# Minibinder designs against an Aeribacillus phosphotransferase B domain protein

The target is the sporulation initiation phosphotransferase B C-terminal domain-containing protein from Aeribacillus.

Target sequence: MADQRERWSIVDALSHSRHDWMNKLQLIKGHLSLKKYDRVKEIIDEIVVDAKQESKLCNLNMPSFAELLLTYNWKGHLLILDYEVLGEAMDCSSLDEEMFHFTTDLFQILNQNIDKKQENHITVTLELFKTENNVRFFYDFNGILTDDKTLLTFLKQYQSDAITIQQIHFDTYEFTLMVSKS

Starting binder sequence: MEEIKRLYREYYPRLEISYEGGIIYAELSSNYGTAKRTVEVKPGEPEDNISTKSLLGIRRVIRELKRRKRAAQ

Co-folded model of the target and the binder:
């Protein structure tokens, strides 16, 4: 017999996914009624691209990391997530646990230290180099940090045998982190 | 630079990036317009810094067009 918590979570996920698809369909219907057919084609093309990226994320053998990214925006956070998966799908199973924990902690710190009066966005970009059996993760923040001390301390003190974190750029309004396999 | 450009062009086909006179030039065009950004590379910096600054330029133009897309919705 399935755990009640698991069944509840699945129903919630399906409900959120339905709301997302309904919003996309309403957008298409709106532009159709205004006879904006080129715009409709663009929206459909974007949906197809997004679906392919989602499929790629789910095919990396990183179930915990993928679930975090797929469900993050449904949970009412101040931080707004987008992700991109570039390159051919490959097995990243060795990184699942570490990337899940790092990303969870990073997002928690950001949600506690960003300005509520404007949108704060983070983009997680995966660069897949299948031939080299290598992957890099970019965390690209844009918004306003209300306090950077906790974040900078976290980044400086993060210890891992699995990953290396490099600050590419950092200021109050934007930062870019590159995370690579050690 | 060519491998990175090819990787990003999978989803950003009109991405252009170049380096001239100590400056990285990044440009991206989409249905939401054209974004251009420059990133300065200090004289004498190693090749790795140029590669890092190129990625920063790419991230900045992508971010701008994502911002415009969100504003249009």
């Amino acid at each position: 017999m399935a755990d009640q918590r698991e069944r509840w979570s699945i129903v919630d996920a399906l409900s959120h996914s339905r709301h997302d698809w309904m919003n996309k369909l309403q957008l298409i219907k709106g532009h159709l009624s205004l006879k904006k057919y080129d715009r409709v084609k663009e929206i459909i093309d974007e949906i197809v691209v997004d679906a392919k990226q989602e499929s790629k994320l789910c095919n990396l053998n990183m179930p915990s990391f993928a679930e975090l990214l797929l469900t993050y925006n449904w949970k009412g956070h101040l931080l707004i997530l987008d992700y991109e998966v570039l390159g051919e799908a490959m097995d990243c199973s060795s990184l699942d646990e570490e990337m899940f924990h790092f990303t969870t902690d990073l997002f928690q710190i950001l949600n506690q230290n960003i300005d509520k009066k404007q949108e704060n966005h983070i983009t997680v970009t995966l660069e897949l180099f299948k031939t080299e059996n290598n992957v890099r993760f970019f965390y690209d923040f844009n918004g306003i940090l209300t306090d950077d001390k906790t974040l900078l301390t976290f980044l400086k003190q993060y210890q891992s045998d699995a990953i290396t974190i490099q600050q590419i750029h950092f200021d109050t309004y934007e930062f870019t982190l590159m995370v690579s396999k050690s | 630079m060519e491998e990175i450009k090819r990787l990003y062009r999978e989803y950003y086909p009109r991405l252009e990036i170049s380096y001239e006179g100590g400056i990285i030039y990044a440009e991206l065009s989409s249905n939401y317009g054209t974004a251009k950004r420059t990133v300065e590379v200090k004289p004498g910096e190693p090749e790795d810094n140029i590669s890092t600054k190129s990625l920063l330029g790419i991230r900045r133009v992508i971010r701008e067009l994502k911002r415009r897309k969100r504003a249009a919705q």

All structures are computed, and each effect on binding is a prediction drawn from the modelled interface rather than a measurement.

## 1. Arginine in place of Tyr12

With arginine in place of the binder's Tyr12, predicted binding is much weaker than for the starting design, which remains the current lead. This loop tyrosine lies against Glu84, on a target strand, and hydrogen-bonds to it. Arginine could in principle pair with the glutamate, but the variant has no reliable modelled placement, so its contacts cannot explain the loss.

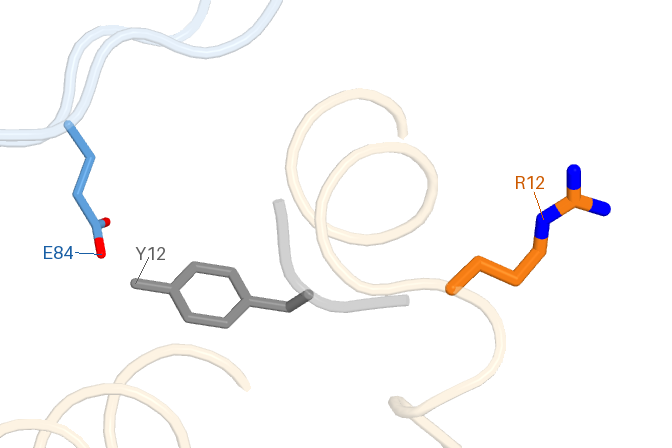
Arginine in place of Tyr12 near target Glu84, with the variant overlaid on the earlier pose, the old side chain gray, the new one orange and target residues blue. In every panel, a dashed line is a polar contact in that particular model; only those that persist from model to model count as bonds in the text.

## 2. Glutamate in place of Leu56, tryptophan in place of Lys66

With glutamate in place of Leu56 and tryptophan in place of Lys66, both in binder helix 2, the design is predicted to be a far inferior binder and is dropped. Leu56 rests on the target's Ile168 and His169, whereas glutamate finds no lasting contact. Tryptophan lies against target Asp82 and Thr123 but cannot reproduce the lysine's salt bridges to Asp82 and Glu84. The lost nonpolar packing, the lost charge pairing or both may be responsible.

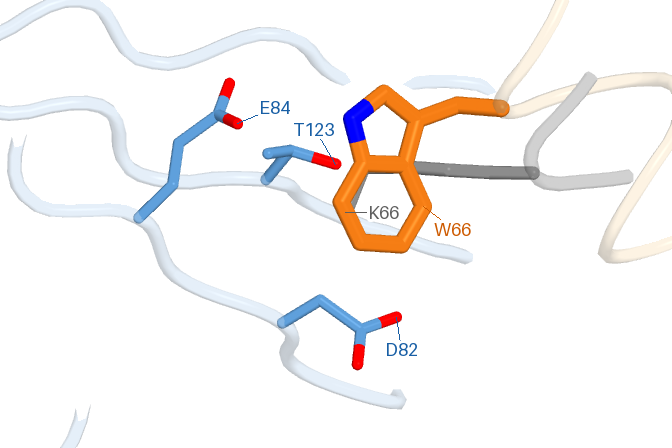
Tryptophan in place of Lys66, with target Asp82, Glu84 and Thr123.

## 3. Leucine in place of Arg60, glutamate in place of Lys66

With leucine in place of Arg60 and glutamate in place of Lys66, the modelled interaction is disfavoured, and the current lead stands. Arg60 hydrogen-bonds to the target's His169 and forms a salt bridge with Glu174, while Lys66 pairs with Asp82 and Glu84. Neither replacement holds a consistent contact. Both remove a positive charge from helix 2 opposite acidic target residues, a plausible cost that this design cannot divide between them.

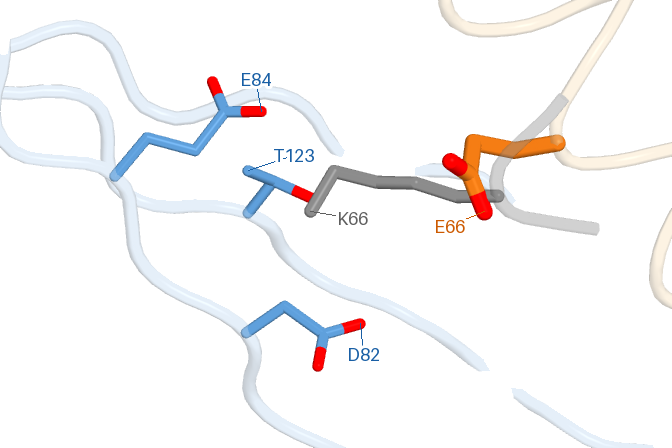
Glutamate in place of Lys66, with target Asp82, Glu84 and Thr123.

## 4. Arginine in place of Tyr11, asparagine in place of Thr52

Introducing arginine in place of Tyr11 and asparagine in place of Thr52 improves the binder's predicted grip, and this design becomes the current lead. In helix 1, Tyr11 touches the target's Val49, Gln53 and Leu86 and hydrogen-bonds to Lys56. Arginine retains only the Val49 and Leu86 contacts. In helix 2, asparagine sits against target Ile168, as threonine does. The added positive charge may suit this acidic surface, but the contacts do not explain the gain or assign it to either change.

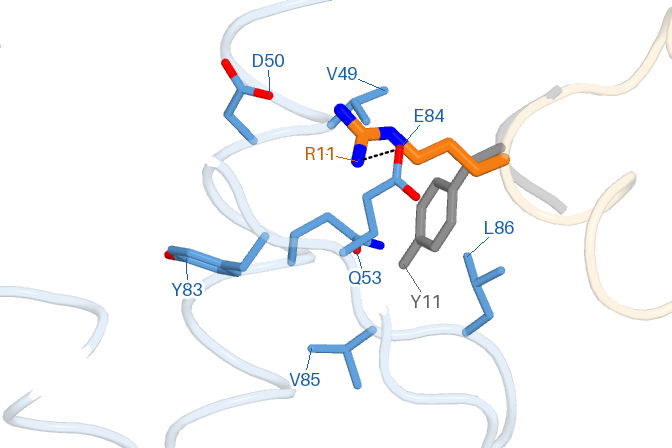
Arginine in place of Tyr11, with target Val49, Asp50, Gln53, Glu84 and Leu86.

## 5. Phenylalanine in place of Leu7

Phenylalanine in place of Leu7 gives weaker predicted binding than the current lead and is not kept. The leucine, in helix 1, fits against the target's Leu86, Glu127 and Phe129. Phenylalanine keeps these neighbours and also reaches Gly87, but the binder's Glu3 loses contact with Phe129 and its Arg63 loses a salt bridge to Asp140. The larger ring may shift how the binder sits.

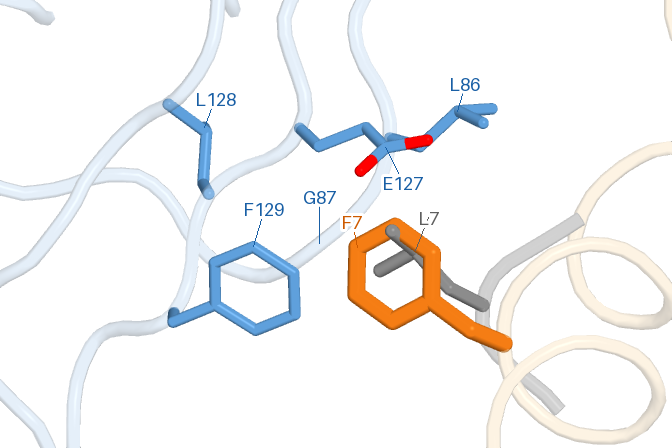
Phenylalanine in place of Leu7, with target Leu86, Gly87, Glu127 and Phe129.

## 6. Histidine in place of Tyr8, aspartate in place of Glu10

With histidine in place of Tyr8 and aspartate in place of Glu10, the design is expected to be an inferior binder, and both changes are discarded. Tyr8 spans the target's Leu86, Thr125 and Glu127 and hydrogen-bonds to Glu127, while histidine reaches only Leu86. Glu10 forms a salt bridge with target Lys56 and a hydrogen bond to the Gly87 backbone, and aspartate sustains neither. Both helix 1 replacements are shorter, so lost reach at either site could account for the result.

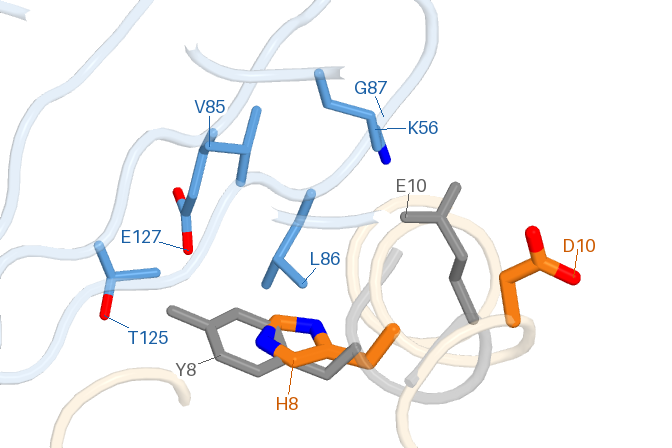
Histidine in place of Tyr8 and aspartate in place of Glu10, with target Lys56, Leu86, Gly87, Thr125 and Glu127.

## 7. Leucine in place of Arg59

With leucine in place of Arg59, the predicted interaction is favoured, and this design takes over as the current lead. The helix 2 arginine forms salt bridges with the target's Glu84 and Asp140 and hydrogen-bonds to Thr125. Leucine gives these up and simply rests on Asp140, while the binder's Leu56 gains contact with Thr176 and its Lys66 with Asp82. A compact nonpolar residue may let the helix settle against the target strands without the cost of stripping water from a charge.

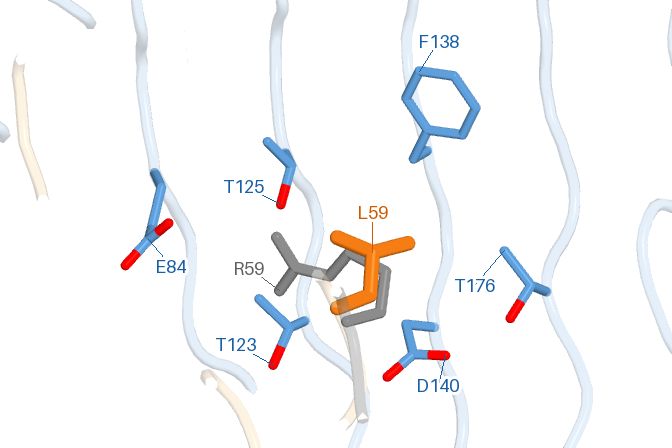
Leucine in place of Arg59, with target Glu84, Thr125, Phe138, Asp140 and Thr176.

## 8. Lysine in place of Leu55

Placing lysine in place of Leu55 leaves the predicted grip about unchanged, so leucine stays. Both side chains extend from helix 2 to the target's Phe138. Lysine adds a salt bridge with Glu127 but also brings its charge near the target's Arg136, and the attraction and repulsion may roughly cancel.

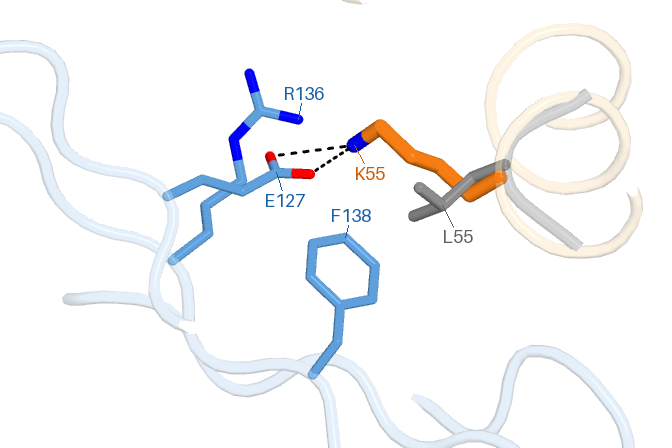
Lysine in place of Leu55, with target Glu127, Arg136 and Phe138.

## 9. Lysine in place of Arg60

Lysine in place of Arg60 is computed to bind more weakly than the current lead, which keeps its arginine. The salt bridge to the target's Glu174 survives, but the hydrogen bond to His169 does not, and the binder's Lys66 no longer lies against Asp82 and Glu84. Charge alone appears insufficient here, perhaps because arginine's longer, broader end offers more ways to bond.

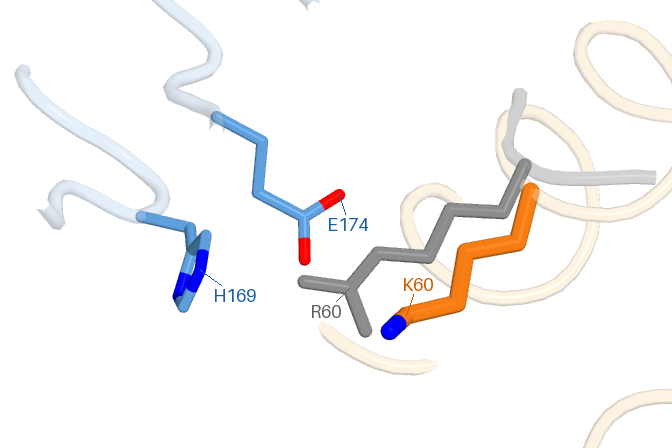
Lysine in place of Arg60, with target His169 and Glu174.

## 10. Glutamate in place of Lys66

With glutamate in place of Lys66 as the only change, the design is predicted to be a far poorer binder and is set aside. In the current lead, the lysine lies against the target's Asp82 and Glu84 and forms salt bridges with both. The variant's placement is too uncertain for contacts to be read. Repulsion from these acidic residues is a likely cause, and the losses in designs 2 and 3 are also consistent with a need for positive charge here.

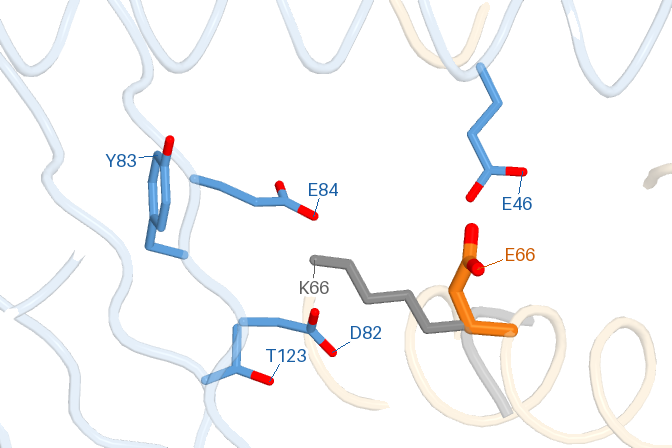
Glutamate in place of Lys66, with target Glu46, Asp82, Glu84 and Thr123.

## 11. Valine in place of Leu55

With valine in place of Leu55, the modelled interaction is favoured, making this design the current lead. Valine keeps the contact with the target's Phe138. Elsewhere, the binder's Asn52 gains a hydrogen bond to Arg136 and its Tyr32 to Glu42, while its Arg11 moves from Val49 and Leu86 to Glu84. Since the longer leucine and lysine fare alike, a shorter side chain may allow a closer fit at this site.

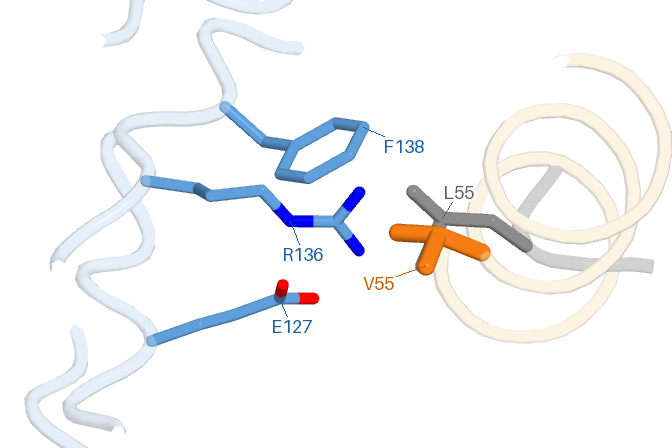
Valine in place of Leu55, with target Glu127, Arg136 and Phe138.

## 12. Aspartate in place of Leu7

Introducing aspartate in place of Leu7 greatly loosens the predicted grip, and the change is rejected. Leucine covers the target's Leu86, Glu127 and Phe129, whereas aspartate only grazes Leu86. A short, charged side chain probably leaves this largely nonpolar patch uncovered and may be repelled by Glu127. Together with design 5, this suggests that the site selects for both size and nonpolar character.

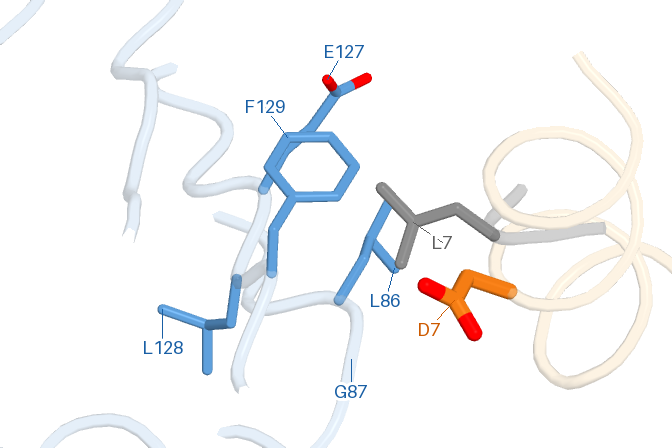
Aspartate in place of Leu7, with target Leu86, Glu127 and Phe129.

## 13. Leucine in place of Ile4

Leucine in place of Ile4 is about equivalent to the current lead in predicted binding and is not adopted. Near the start of helix 1, both residues make only glancing contact with the target's Glu127, Phe129 and Arg136. Exchanging similar nonpolar side chains at the rim of the interface would be expected to matter little.

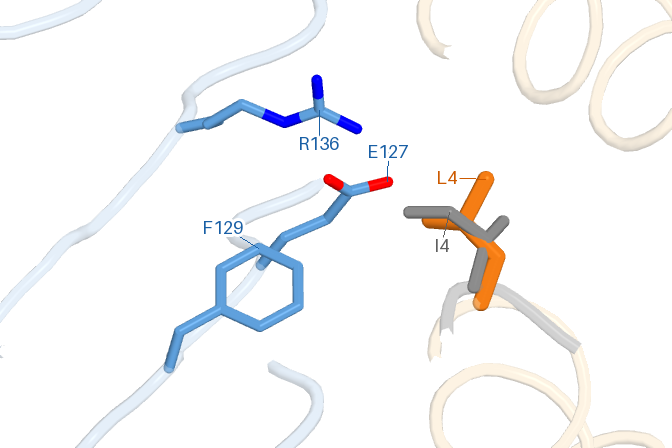
Leucine in place of Ile4, with target Glu127, Phe129 and Arg136.

## 14. Leucine in place of Lys69

With leucine in place of Lys69, the design is predicted to be a comparable binder, and the current lead is retained. Late in helix 2, the lysine forms a salt bridge with Glu46 on a target helix, and leucine instead lies against that residue. The charge pair seems dispensable, or else the new packing makes up for it.

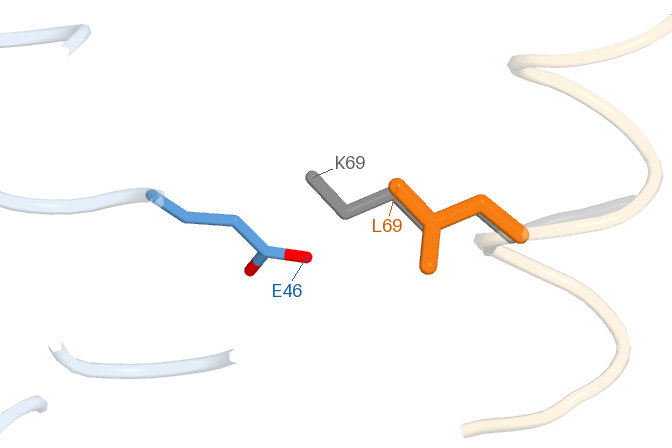
Leucine in place of Lys69, with target Glu46.

## 15. Lysine in place of Arg11

With lysine in place of Arg11, the computed interaction is essentially unaffected, so arginine remains. Lysine preserves both the packing and the salt bridge with the target's Glu84, and adds a contact with Val49 and a salt bridge to Asp50. These extra contacts bring no evident gain, perhaps because a flexible side chain holds them only loosely.

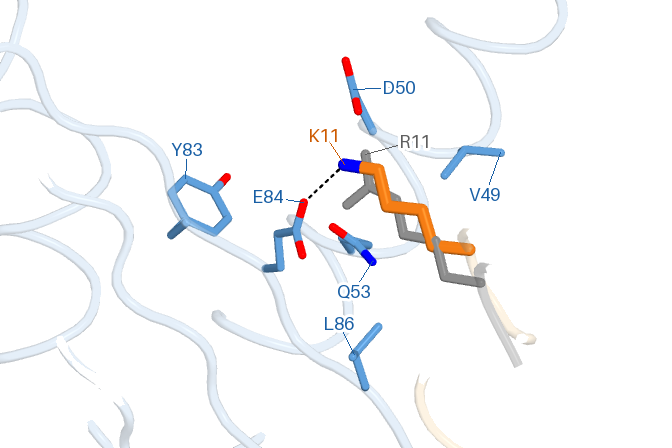
Lysine in place of Arg11, with target Val49, Asp50 and Glu84.

## 16. Arginine in place of Tyr32

Introducing arginine in place of Tyr32 leaves the modelled grip much as it is, and the change is not carried forward. The tyrosine, in a binder loop, rests on the target's Glu42 and hydrogen-bonds to it. Arginine loses these contacts and lies near the like-charged Arg39 of the target. The absence of a clear penalty suggests that this loop contact contributes little.

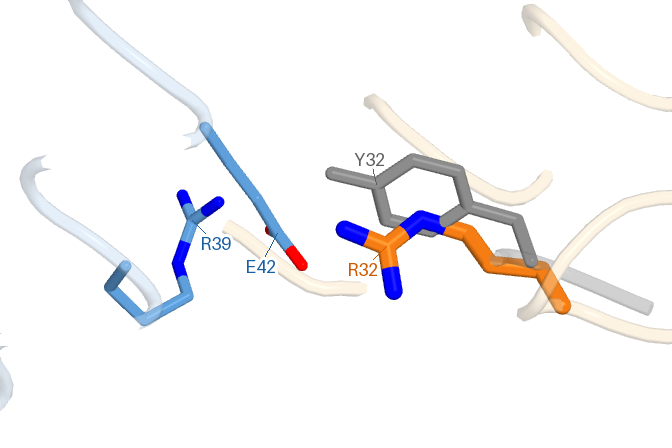
Arginine in place of Tyr32, with target Arg39 and Glu42.

## 17. Histidine in place of Lys69

Histidine in place of Lys69 roughly matches the current lead in predicted binding and does not displace it. A hydrogen bond to the target's Glu46 replaces the salt bridge, and the binder's Gln73 gains a hydrogen bond to Arg39. Lysine, leucine and histidine all fare similarly, so the position appears tolerant of varied chemistry.

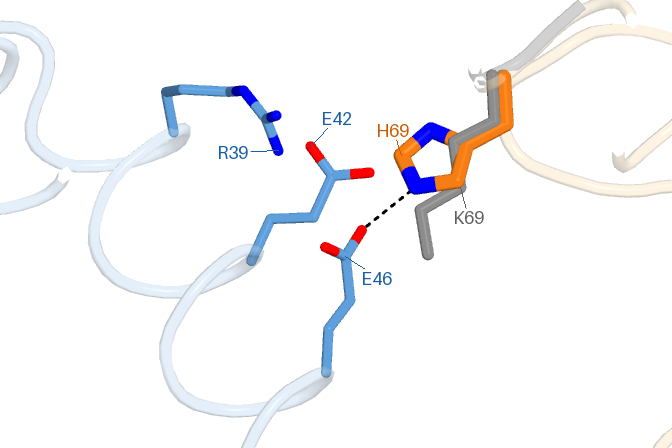
Histidine in place of Lys69, with target Arg39, Glu42 and Glu46.

## 18. Asparagine in place of Arg11

With asparagine in place of Arg11, the design is expected to be an equivalent binder, and the current lead holds. Asparagine gives up the packing and salt bridge with the target's Glu84 and touches Leu86 instead, while the binder's Ile4 gains contact with Phe129. Positive charge therefore seems unnecessary at position 11, which argues against added charge as the whole explanation for design 4.

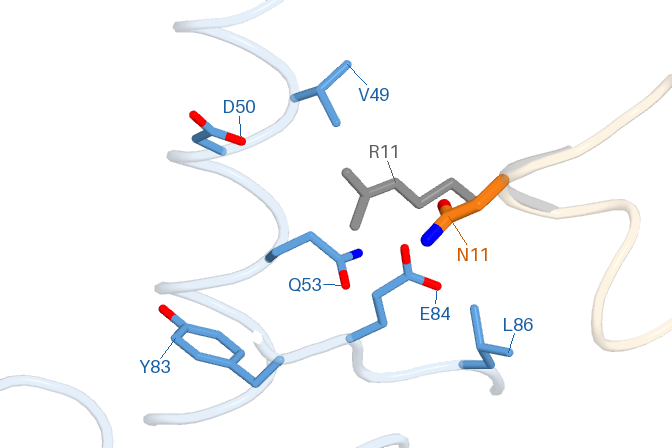
Asparagine in place of Arg11, with target Val49, Asp50, Glu84 and Leu86.

## The best design and what the target favours

Design 11 is the best overall. It carries Arg11, Asn52, Val55 and Leu59, has a confidently modelled interface, and is predicted to bind far better than the starting design.

Final binder sequence: MEEIKRLYRERYPRLEISYEGGIIYAELSSNYGTAKRTVEVKPGEPEDNISNKSVLGILRVIRELKRRKRAAQ

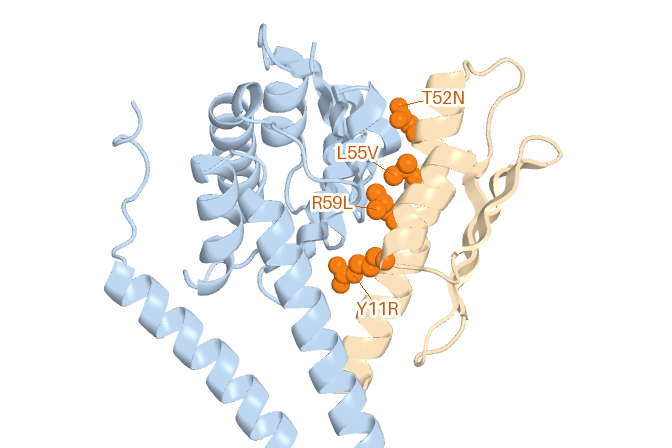
The final complex, with the target pale blue, the binder pale orange and the side chains that differ from the start shown as orange spheres.

The predictions favour compact nonpolar side chains against the target's strands. In binder helix 1, position 7 suits leucine over the target's Leu86 and Phe129. In helix 2, Val55 meets target Phe138, and Leu59 meets Phe138 and Asp140. The binder's Leu56, against Ile168, His169 and Thr176, also appears worth keeping, although it is tested only alongside another change.

Around this core, the predictions favour a positive residue at binder position 66, facing target Asp82 and Glu84, and arginine rather than lysine at 60, facing Glu174. They also support keeping the binder's Tyr12 beside Glu84 and retaining Tyr8 and Glu10 as a pair, reaching Glu127 and Lys56. Binder Asn52 hydrogen-bonds to target Arg136 and Gln166, though its individual benefit is not isolated. Positions 4, 11, 32 and 69 accept the substitutions tried against the best design.

The largest predicted losses from single changes come from an acidic residue at binder position 7 or 66 and from arginine at 12. An aromatic ring at 7 and a return to arginine at 59 are also disfavoured, even though the ring adds a contact and the arginine offers salt bridges.